# Design review: a nanobody against a Marinomonas DinB-like protein

The starting design was a 116-residue nanobody (VHH) that lay against a mostly helical surface of a DinB-like domain-containing protein from an unclassified Marinomonas. All structures and binding changes described here were computational predictions, not experimental observations.

Target sequence: MLPIIKGNLESLKQAKEVVERLSDAAYTHVHQPYMQSSIGQHLRHIIDNYFALIQGLEKGHIDYNWRRRGAPVEHSRNTALAEIDELYQWLINLNESDIEQKLSLVSEVCLAETQSDFATSNLHRELIFVASHSIHHIAIISMNMRLQDIEVPAHFGLAPATATFLRQQDN

Starting nanobody: EVQLVESGGGLVQAGGSLRLSCAASGSLSGTFAVGWYRQAPGKQRVVVASIFYGRKAYYSNSVKGRFTISRDNAKNTVYLQMNSLKPEDTAVYYCWLLDDDLDEYWGQGTQVTVSS

Predicted starting complex, target first:
């Protein structure tokens, strides 16, 4: 297994553990003023990026602007679990030729106005991006869980380099 | 930790059938996925079929409708039934297991040769 496939599977295992630890109320709670979105909305964001890759591999083009805002996954834990399982199956069945496939992409890149930009890439590079972006959302989810007095597993939302640093501290 | 031993490979004529078996030294219960890969001469190792825990089996497009993966948890064995074999199916076939910690385990491989 390529390290990047393992890393993406590890990120999705954290996302699944989040969903499994929550009540339905906690999953949809927006803890204002500290949080502007629910855990379910962050999970949908993670999952949408992977579906963008699936569609992108089929079409040769990744549209990161595609967002399922308000979809059932934002408020249905069972939907989130089913979608994560679909992503697992997709990841474990990728071949090296799929990983090396050249792709174009589009994403919004400006904060003050609506502006998209285009780039060329490959699936390997985009799997690195999506794994890293998923860790960002899991870190925000972990803060949301702590604000709700929900126990957060050790190392949730840690970047790979931080996890390596912490293991080296155990000398 | 988990050892995988393939059997059932051999020489077969085009249109024939073979059944591959993979005996696991540990329980298949609680595995993340099991599957079969193949490597043709001069080519990369590629997925043939897999079972993700609790889900429908996956098949590559080249084998859909001809091959069937199954597992027997009581015997800790994974099977690949290969029907309507073609010369392009000639390869070394590897049993593959992914455990719940995402550690991979591979068999030594079994040769399948399909003659015209």
């Amino acid at each position: 297994m390529l390290p990047i496939i393992k890393g993406n599977l590890e990120s999705l295992k954290q996302a699944k553990e989040v969903v499994e630890r929550l009540s339905d109320a906690a999953y949809t709670h927006v803890h204002q003023p500290y949080m502007q979105s629910s855990i379910g909305q962050h999970l949908r964001h993670i999952i949408d990026n992977y579906f963008a890759l699936i569609q992108g591999l089929e079409k040769g083009h990744i549209d990161y602007n595609w967002r399922r805002r308000g979809a059932p996954v934002e408020h249905s834990r069972n939907t989130a679990l089913a979608e994560i399982d679909e992503l697992y199956q997709w990841l474990i069945n990728l071949n090296e030729s799929d990983i090396e496939q050249k792709l174009s992409l589009v994403s919004e890149v400006c904060l003050a106005e609506t502006q998209s930009d285009f780039a060329t890439s490959n699936l390997h590079r985009e799997l690195i991006f999506v794994a890293s972006h998923s860790i960002h959302h899991i870190a925000i989810i972990s803060m949301n869980m702590r604000l709700q007095d929900i126990e957060v597993p050790a190392h949730f939302g840690l970047a790979p380099a931080t996890a390596t640093f912490l293991r080296q501290q155990d000398n | 930790e988990v050892q995988l031993v393939e059997s059932g490979g051999g020489l077969v004529q085009a249109g024939g059938s073979l059944r591959l078996s993979c005996a696991a030294s540990g329980s298949l219960s609680g595995t993340f996925a099991v599957g079969w890969y193949r490597q043709a001469p001069g080519k990369q190792r590629v997925v043939v079929a897999s079972i993700f825990y609790g889900r429908k089996a996956y098949y590559s497009n080249s084998v859909k409708g001809r091959f069937t993966i199954s597992r027997d948890n009581a015997k800790n064995t994974v099977y690949l039934q290969m029907n309507s074999l073609k010369p392009e199916d000639t390869a070394v076939y590897y049993c593959w297991l992914l455990d719940d910690d995402l550690d991979e385990y591979w068999g030594q491989g079994t040769q399948v040769t399909v003659s015209s």

Residues are numbered sequentially along each chain, not by an antibody scheme. The nanobody's CDR3 covered the target's N-terminal stretch, including M1, K6, L9 and K13. CDR2 faced target D85, Y88, Q89 and N93, while F32 of CDR1 spanned the two regions by touching target L9 and Y88. Framework residues V46 and V47 rested near target N95.

Every edit was made in the nanobody, and each mutant was compared with its parent, the best design up to that point.

## 1. S50D/D100R/E104L

S50D/D100R/E104L made the modelled interaction much weaker. In the parent, S50 hydrogen-bonded to target N93, D100 to K13 through a backbone bond, and E104 to the backbone of M1. An arginine beside a target lysine may have been unfavorable, but the mutant could not be placed reliably, and no single edit could be blamed.

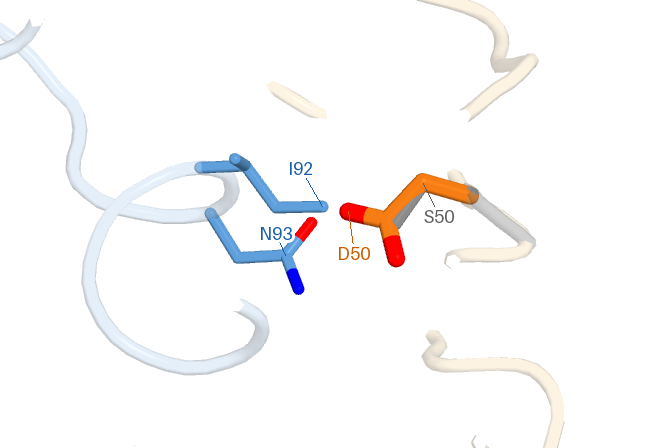
S50D near target I92 and N93, with the mutant laid onto the parent's pose, the old side chain in gray, the new one in orange and target residues in blue. The close-ups each come from a single predicted structure, whose polar contacts are dashed; only those that persist from model to model count as bonds in the text.

## 2. A57I

With A57I, the modelled interaction got weaker. Alanine and isoleucine alike only grazed target Q89 from this CDR2 position. Elsewhere, the binder's F52 and Y58 settled against Q89, while V46 and V47 lost their hold on target N95 and S50 lost its bond to N93. The larger side chain may have shifted the fit indirectly.

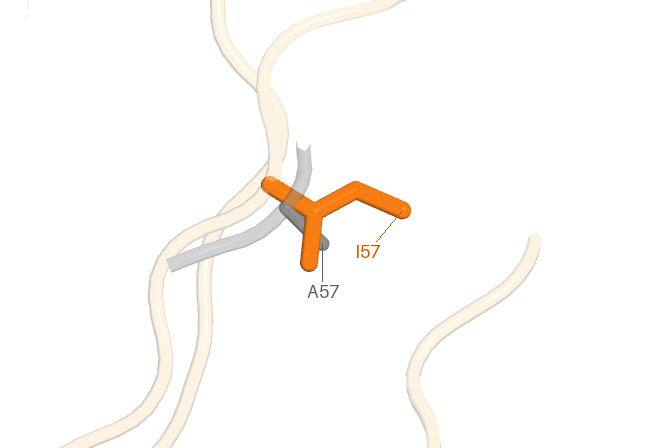
A57I, with the parent laid onto the mutant's pose and no target residue near enough to draw.

## 3. A33G/D100A/E104K

The modelled interaction weakened sharply with A33G/D100A/E104K, and no dependable pose emerged. The binder's A33 had only brushed target I92, whereas D100 and E104 had bonded to target K13 and M1. Making CDR3 more positive opposite a lysine-bearing helix was a plausible cost, though the edits were not separated.

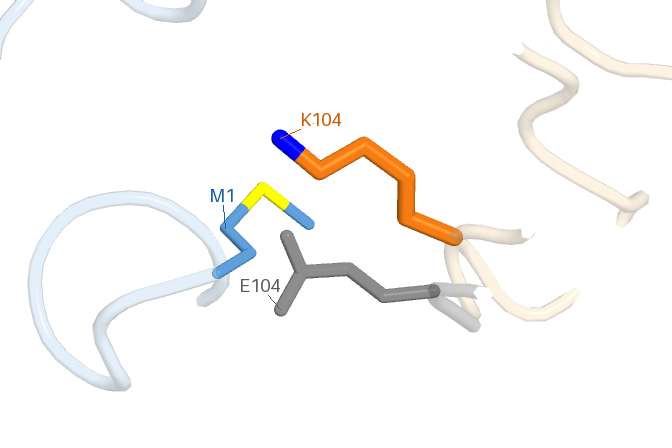
E104K beside target M1.

## 4. D101N

D101N left the modelled interaction essentially unchanged. The CDR3 aspartate had lain at the fringe of target K6 and K13, and the asparagine stayed marginally in touch with K6. This charge apparently contributed little, and the edit was not kept.

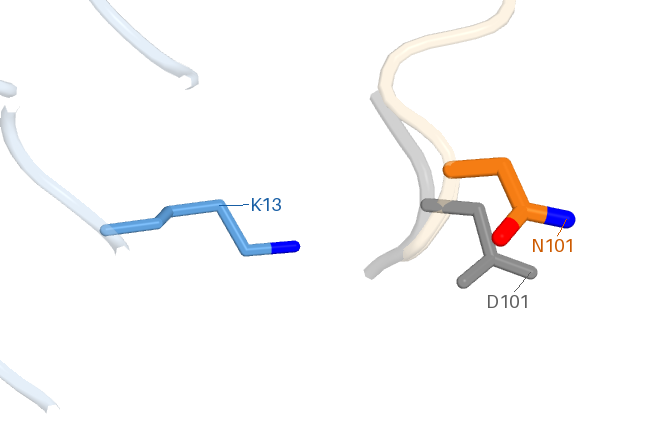
D101N near target K13.

## 5. F52R/R55H/E104N

F52R/R55H/E104N gave a far weaker modelled interaction. The binder's F52 had rested against target D85 and Y88, R55 had skimmed A82, D85 and E86, and E104 had held M1. Replacing a hydrophobic ring with a charged group could have been costly, but without a trustworthy pose the cause remained open.

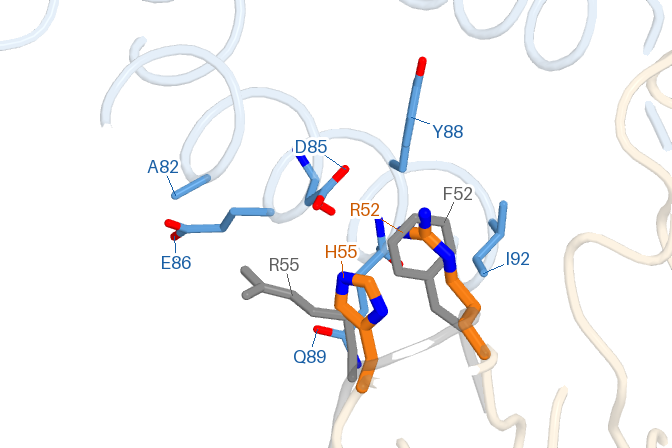
F52R and R55H, laid onto the parent's pose, among target residues including D85, E86 and Y88.

## 6. F52L

F52L made the modelled interaction much stronger. Leucine kept the phenylalanine's contacts with target D85 and Y88 and also reached I92. Around it, the binder's Y53 came against target Y88, F32 touched K13, and framework Y37 hydrogen-bonded to the backbone of I92. A smaller, still hydrophobic side chain probably let the nanobody seat more closely on the helix. This mutant became the parent.

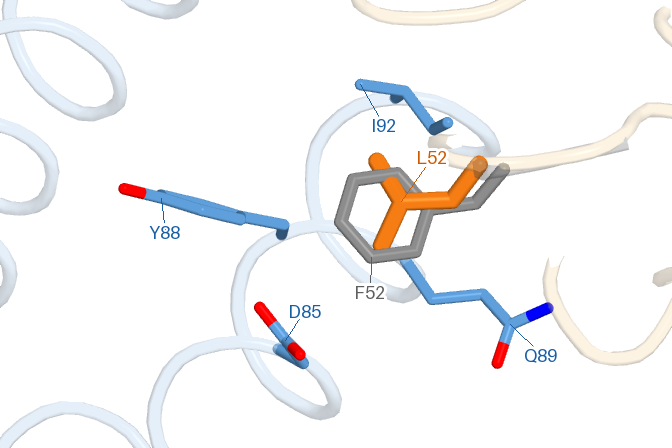
F52L with target D85, Y88, Q89 and I92.

## 7. S29A

S29A made no appreciable difference to the modelled interaction. Neither side chain at this CDR1 position had lasting contact with the target, so the lost hydroxyl had no evident role there. The parent kept its serine.

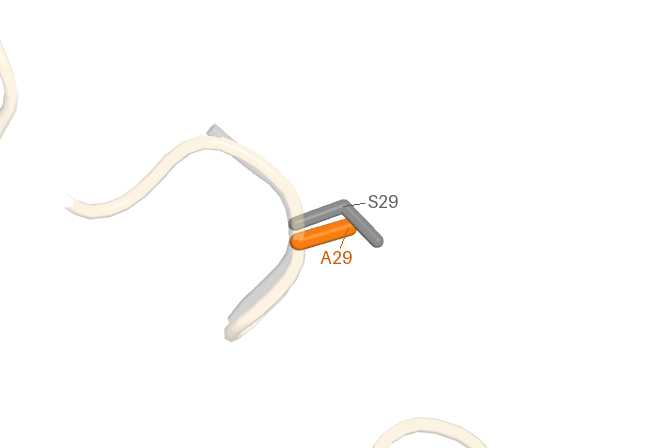
S29A, with no target residue within drawing range.

## 8. L52E

After L52E, the modelled interaction was much weaker. Glutamate still touched target Y88, but it lost leucine's contact with I92 and put a negative charge close to D85. The binder's Y53 also came off Y88. Charge repulsion and poorer hydrophobic contact were the likely causes, and L52 stayed.

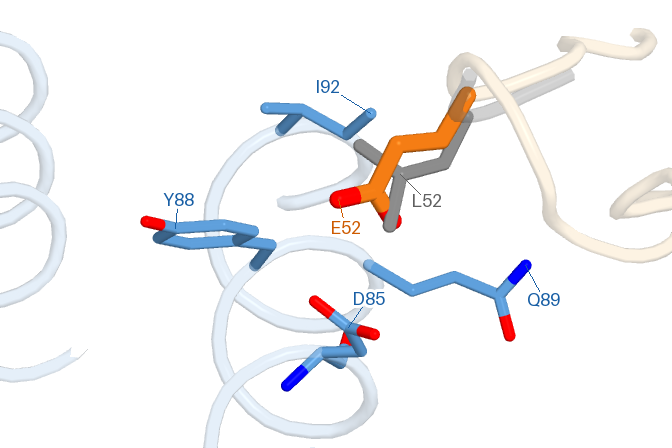
L52E facing target D85, Y88, Q89 and I92.

## 9. G54S/A57I/D100P

G54S/A57I/D100P strengthened the modelled interaction. Where glycine had made no stable contact, S54 hydrogen-bonded to target D85, and the neighboring Y53 now did too. I57 formed a backbone hydrogen bond with target Q89. In CDR3, P100 retained the backbone bond to target K13 but gave up the salt bridge that aspartate had made in this parent. The binder's F32 also lost contact with K13.

The new CDR2 bonds may have outweighed those losses, but no edit could be credited individually. A57I alone had been unfavorable in the starting design, so it either behaved differently here or was offset by the others. All three edits were carried forward.

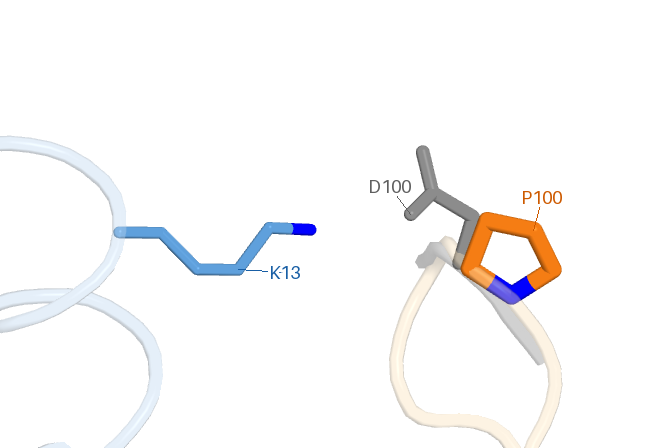
D100P next to target K13.

## 10. F32I

The modelled interaction became weaker with F32I. Phenylalanine had touched both target L9 and Y88, while isoleucine reached only Y88. New contacts from the binder's L52 to target Q89 and from Y53 to K16 did not compensate. Hydrophobicity alone seemed insufficient without the ring's reach.

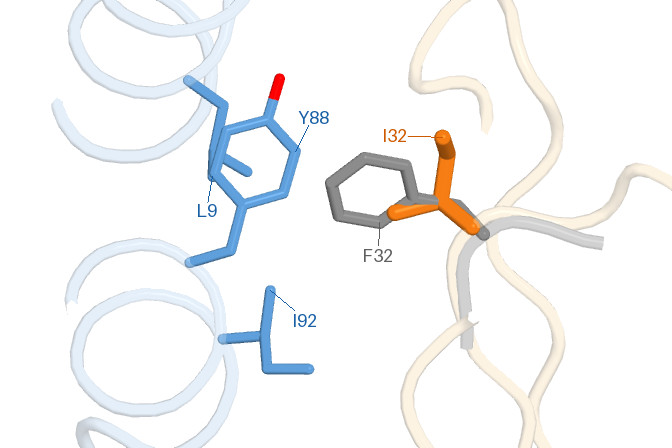
F32I with target L9, Y88 and I92.

## 11. F32D/Y53N/D99S

F32D/Y53N/D99S also weakened the modelled interaction. D32 formed a salt bridge with target K13 and a hydrogen bond with Y88, but no longer touched L9. N53 kept none of the tyrosine's contacts with target K16, D85 and Y88, and position 99 stayed off the interface.

The binder's L52 and K56 gained contacts with target Q89 and E86, but its framework let go of N95 and its D103 lost the salt bridge to K6. The new polar bonds apparently could not cover these combined losses.

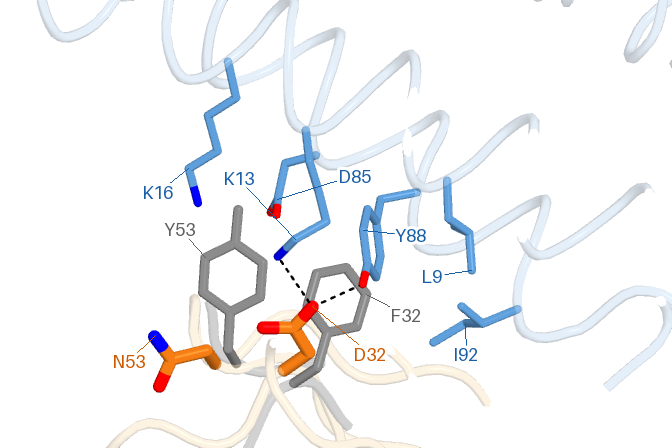
F32D and Y53N among target L9, K13, K16, D85, Y88 and I92.

## 12. F32Q

A large drop in the strength of the modelled interaction followed F32Q. Glutamine lay against target K13 and hydrogen-bonded to K16 and Y88, but left L9. The binder's S50 switched its bond from target N93 to Q89, and the framework again released N95. Each replacement at position 32 so far had lost L9, which suggested that this hydrophobic contact helped hold the nanobody in place.

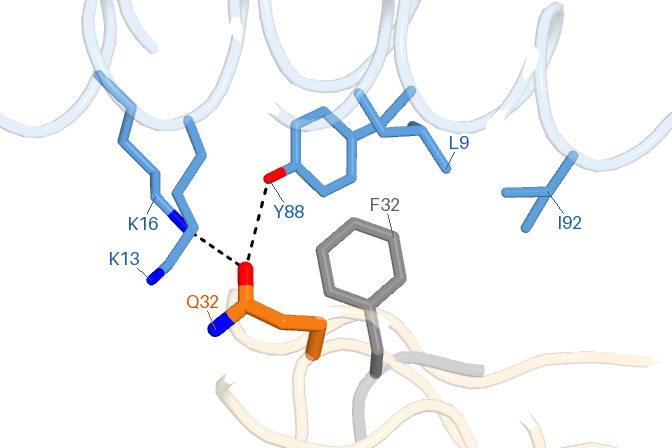
F32Q near target L9, K13, K16, Y88 and I92.

## 13. Y58Q

Y58Q left the modelled interaction far weaker. The CDR2 tyrosine had lain across target Q89 and N93, and glutamine still touched Q89 while hydrogen-bonding to N93. Despite some new contacts nearby, the binder lost the bonds from V47 to target N95, Y53 to K16 and I57 to Q89. The broad ring probably supported the surrounding interface better than a flexible amide could.

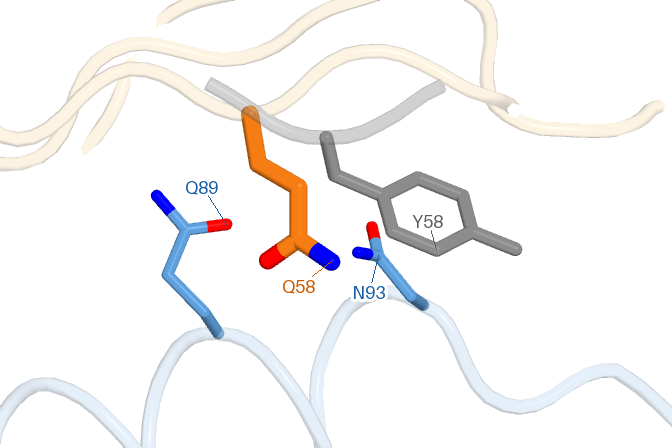
Y58Q against target Q89 and N93.

## 14. F32Y/Y53P/Y58V

With F32Y/Y53P/Y58V, the modelled interaction got much weaker, and the mutant's placement was uncertain. The edits altered the ring touching target L9 and Y88 and removed the tyrosines serving target K16, D85, Q89 and N93. Those removals could have been enough, so tyrosine at position 32 could not be judged separately.

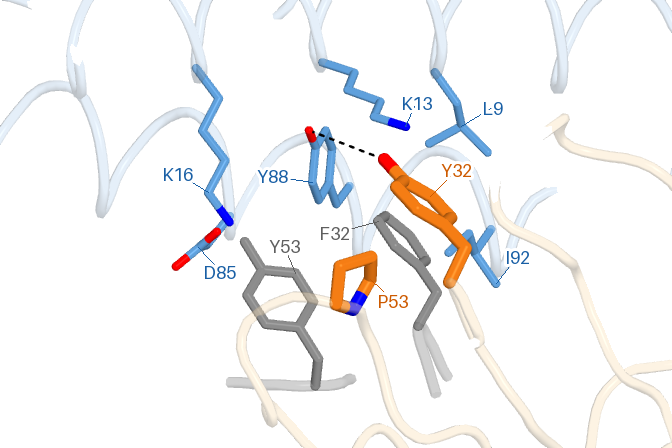
F32Y and Y53P with target residues including L9, K16, D85 and Y88.

## 15. A33V/L102V/D103R

A33V/L102V/D103R greatly weakened the modelled interaction and yielded no reliable pose. The binder's A33 had been just within reach of target I92, L102 had nestled among K6, L9 and K13, and D103 had formed a salt bridge with K6. Shortening the leucine and reversing that charge were both plausible causes, but neither was tested alone.

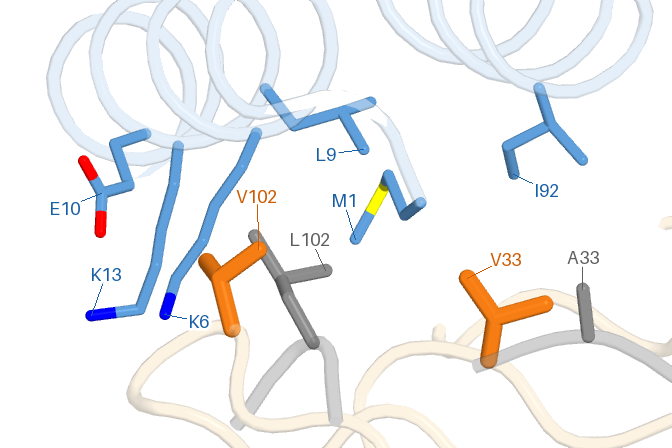
L102V and A33V with target residues including K6, L9, K13 and I92.

## The final design

The best design was mutant 9, carrying F52L/G54S/A57I/D100P relative to the start. Its modelled interaction was much stronger than the starting design's, and its interface was predicted with confidence.

Final nanobody: EVQLVESGGGLVQAGGSLRLSCAASGSLSGTFAVGWYRQAPGKQRVVVASILYSRKIYYSNSVKGRFTISRDNAKNTVYLQMNSLKPEDTAVYYCWLLDPDLDEYWGQGTQVTVSS

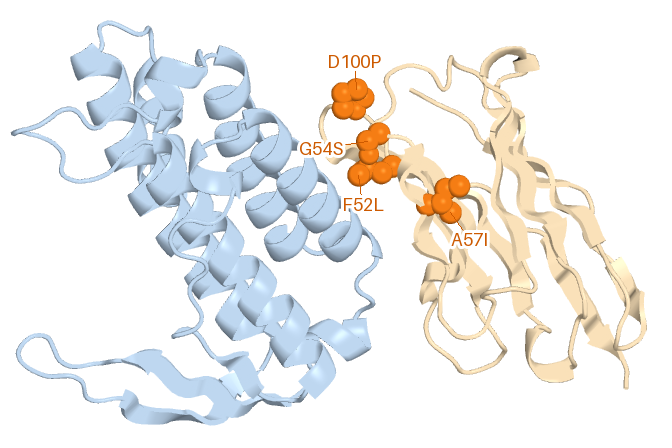
The final complex, with the target in pale blue, the nanobody in pale orange and side chains that differ from the start as orange spheres.

## What this target wants from a binder

The predictions favored hydrophobic contact around target L9 and Y88. Single edits gave the clearest support to three binder positions: phenylalanine at 32 to span L9 and Y88, leucine rather than phenylalanine or glutamate at 52, and tyrosine at 58 across target Q89 and N93.

Other features belonged to the best model but were not tested individually. The hydroxyls of the binder's Y53 and S54 served target D85, and S50 bonded to N93. Framework Y37, V46 and V47 held the stretch from target I92 to N95. In CDR3, L102 lay against target L9, acidic D103 paired with K6, and L98 and E104 covered M1. The binder's positions 29 and 101 tolerated conservative edits.

The predictions disfavored an acid at binder position 52, beside target D85, and trading the rings at 32 or 58 for polar side chains, even when new hydrogen bonds formed. Added positive charge in CDR3 also looked risky, though it appeared only alongside other edits.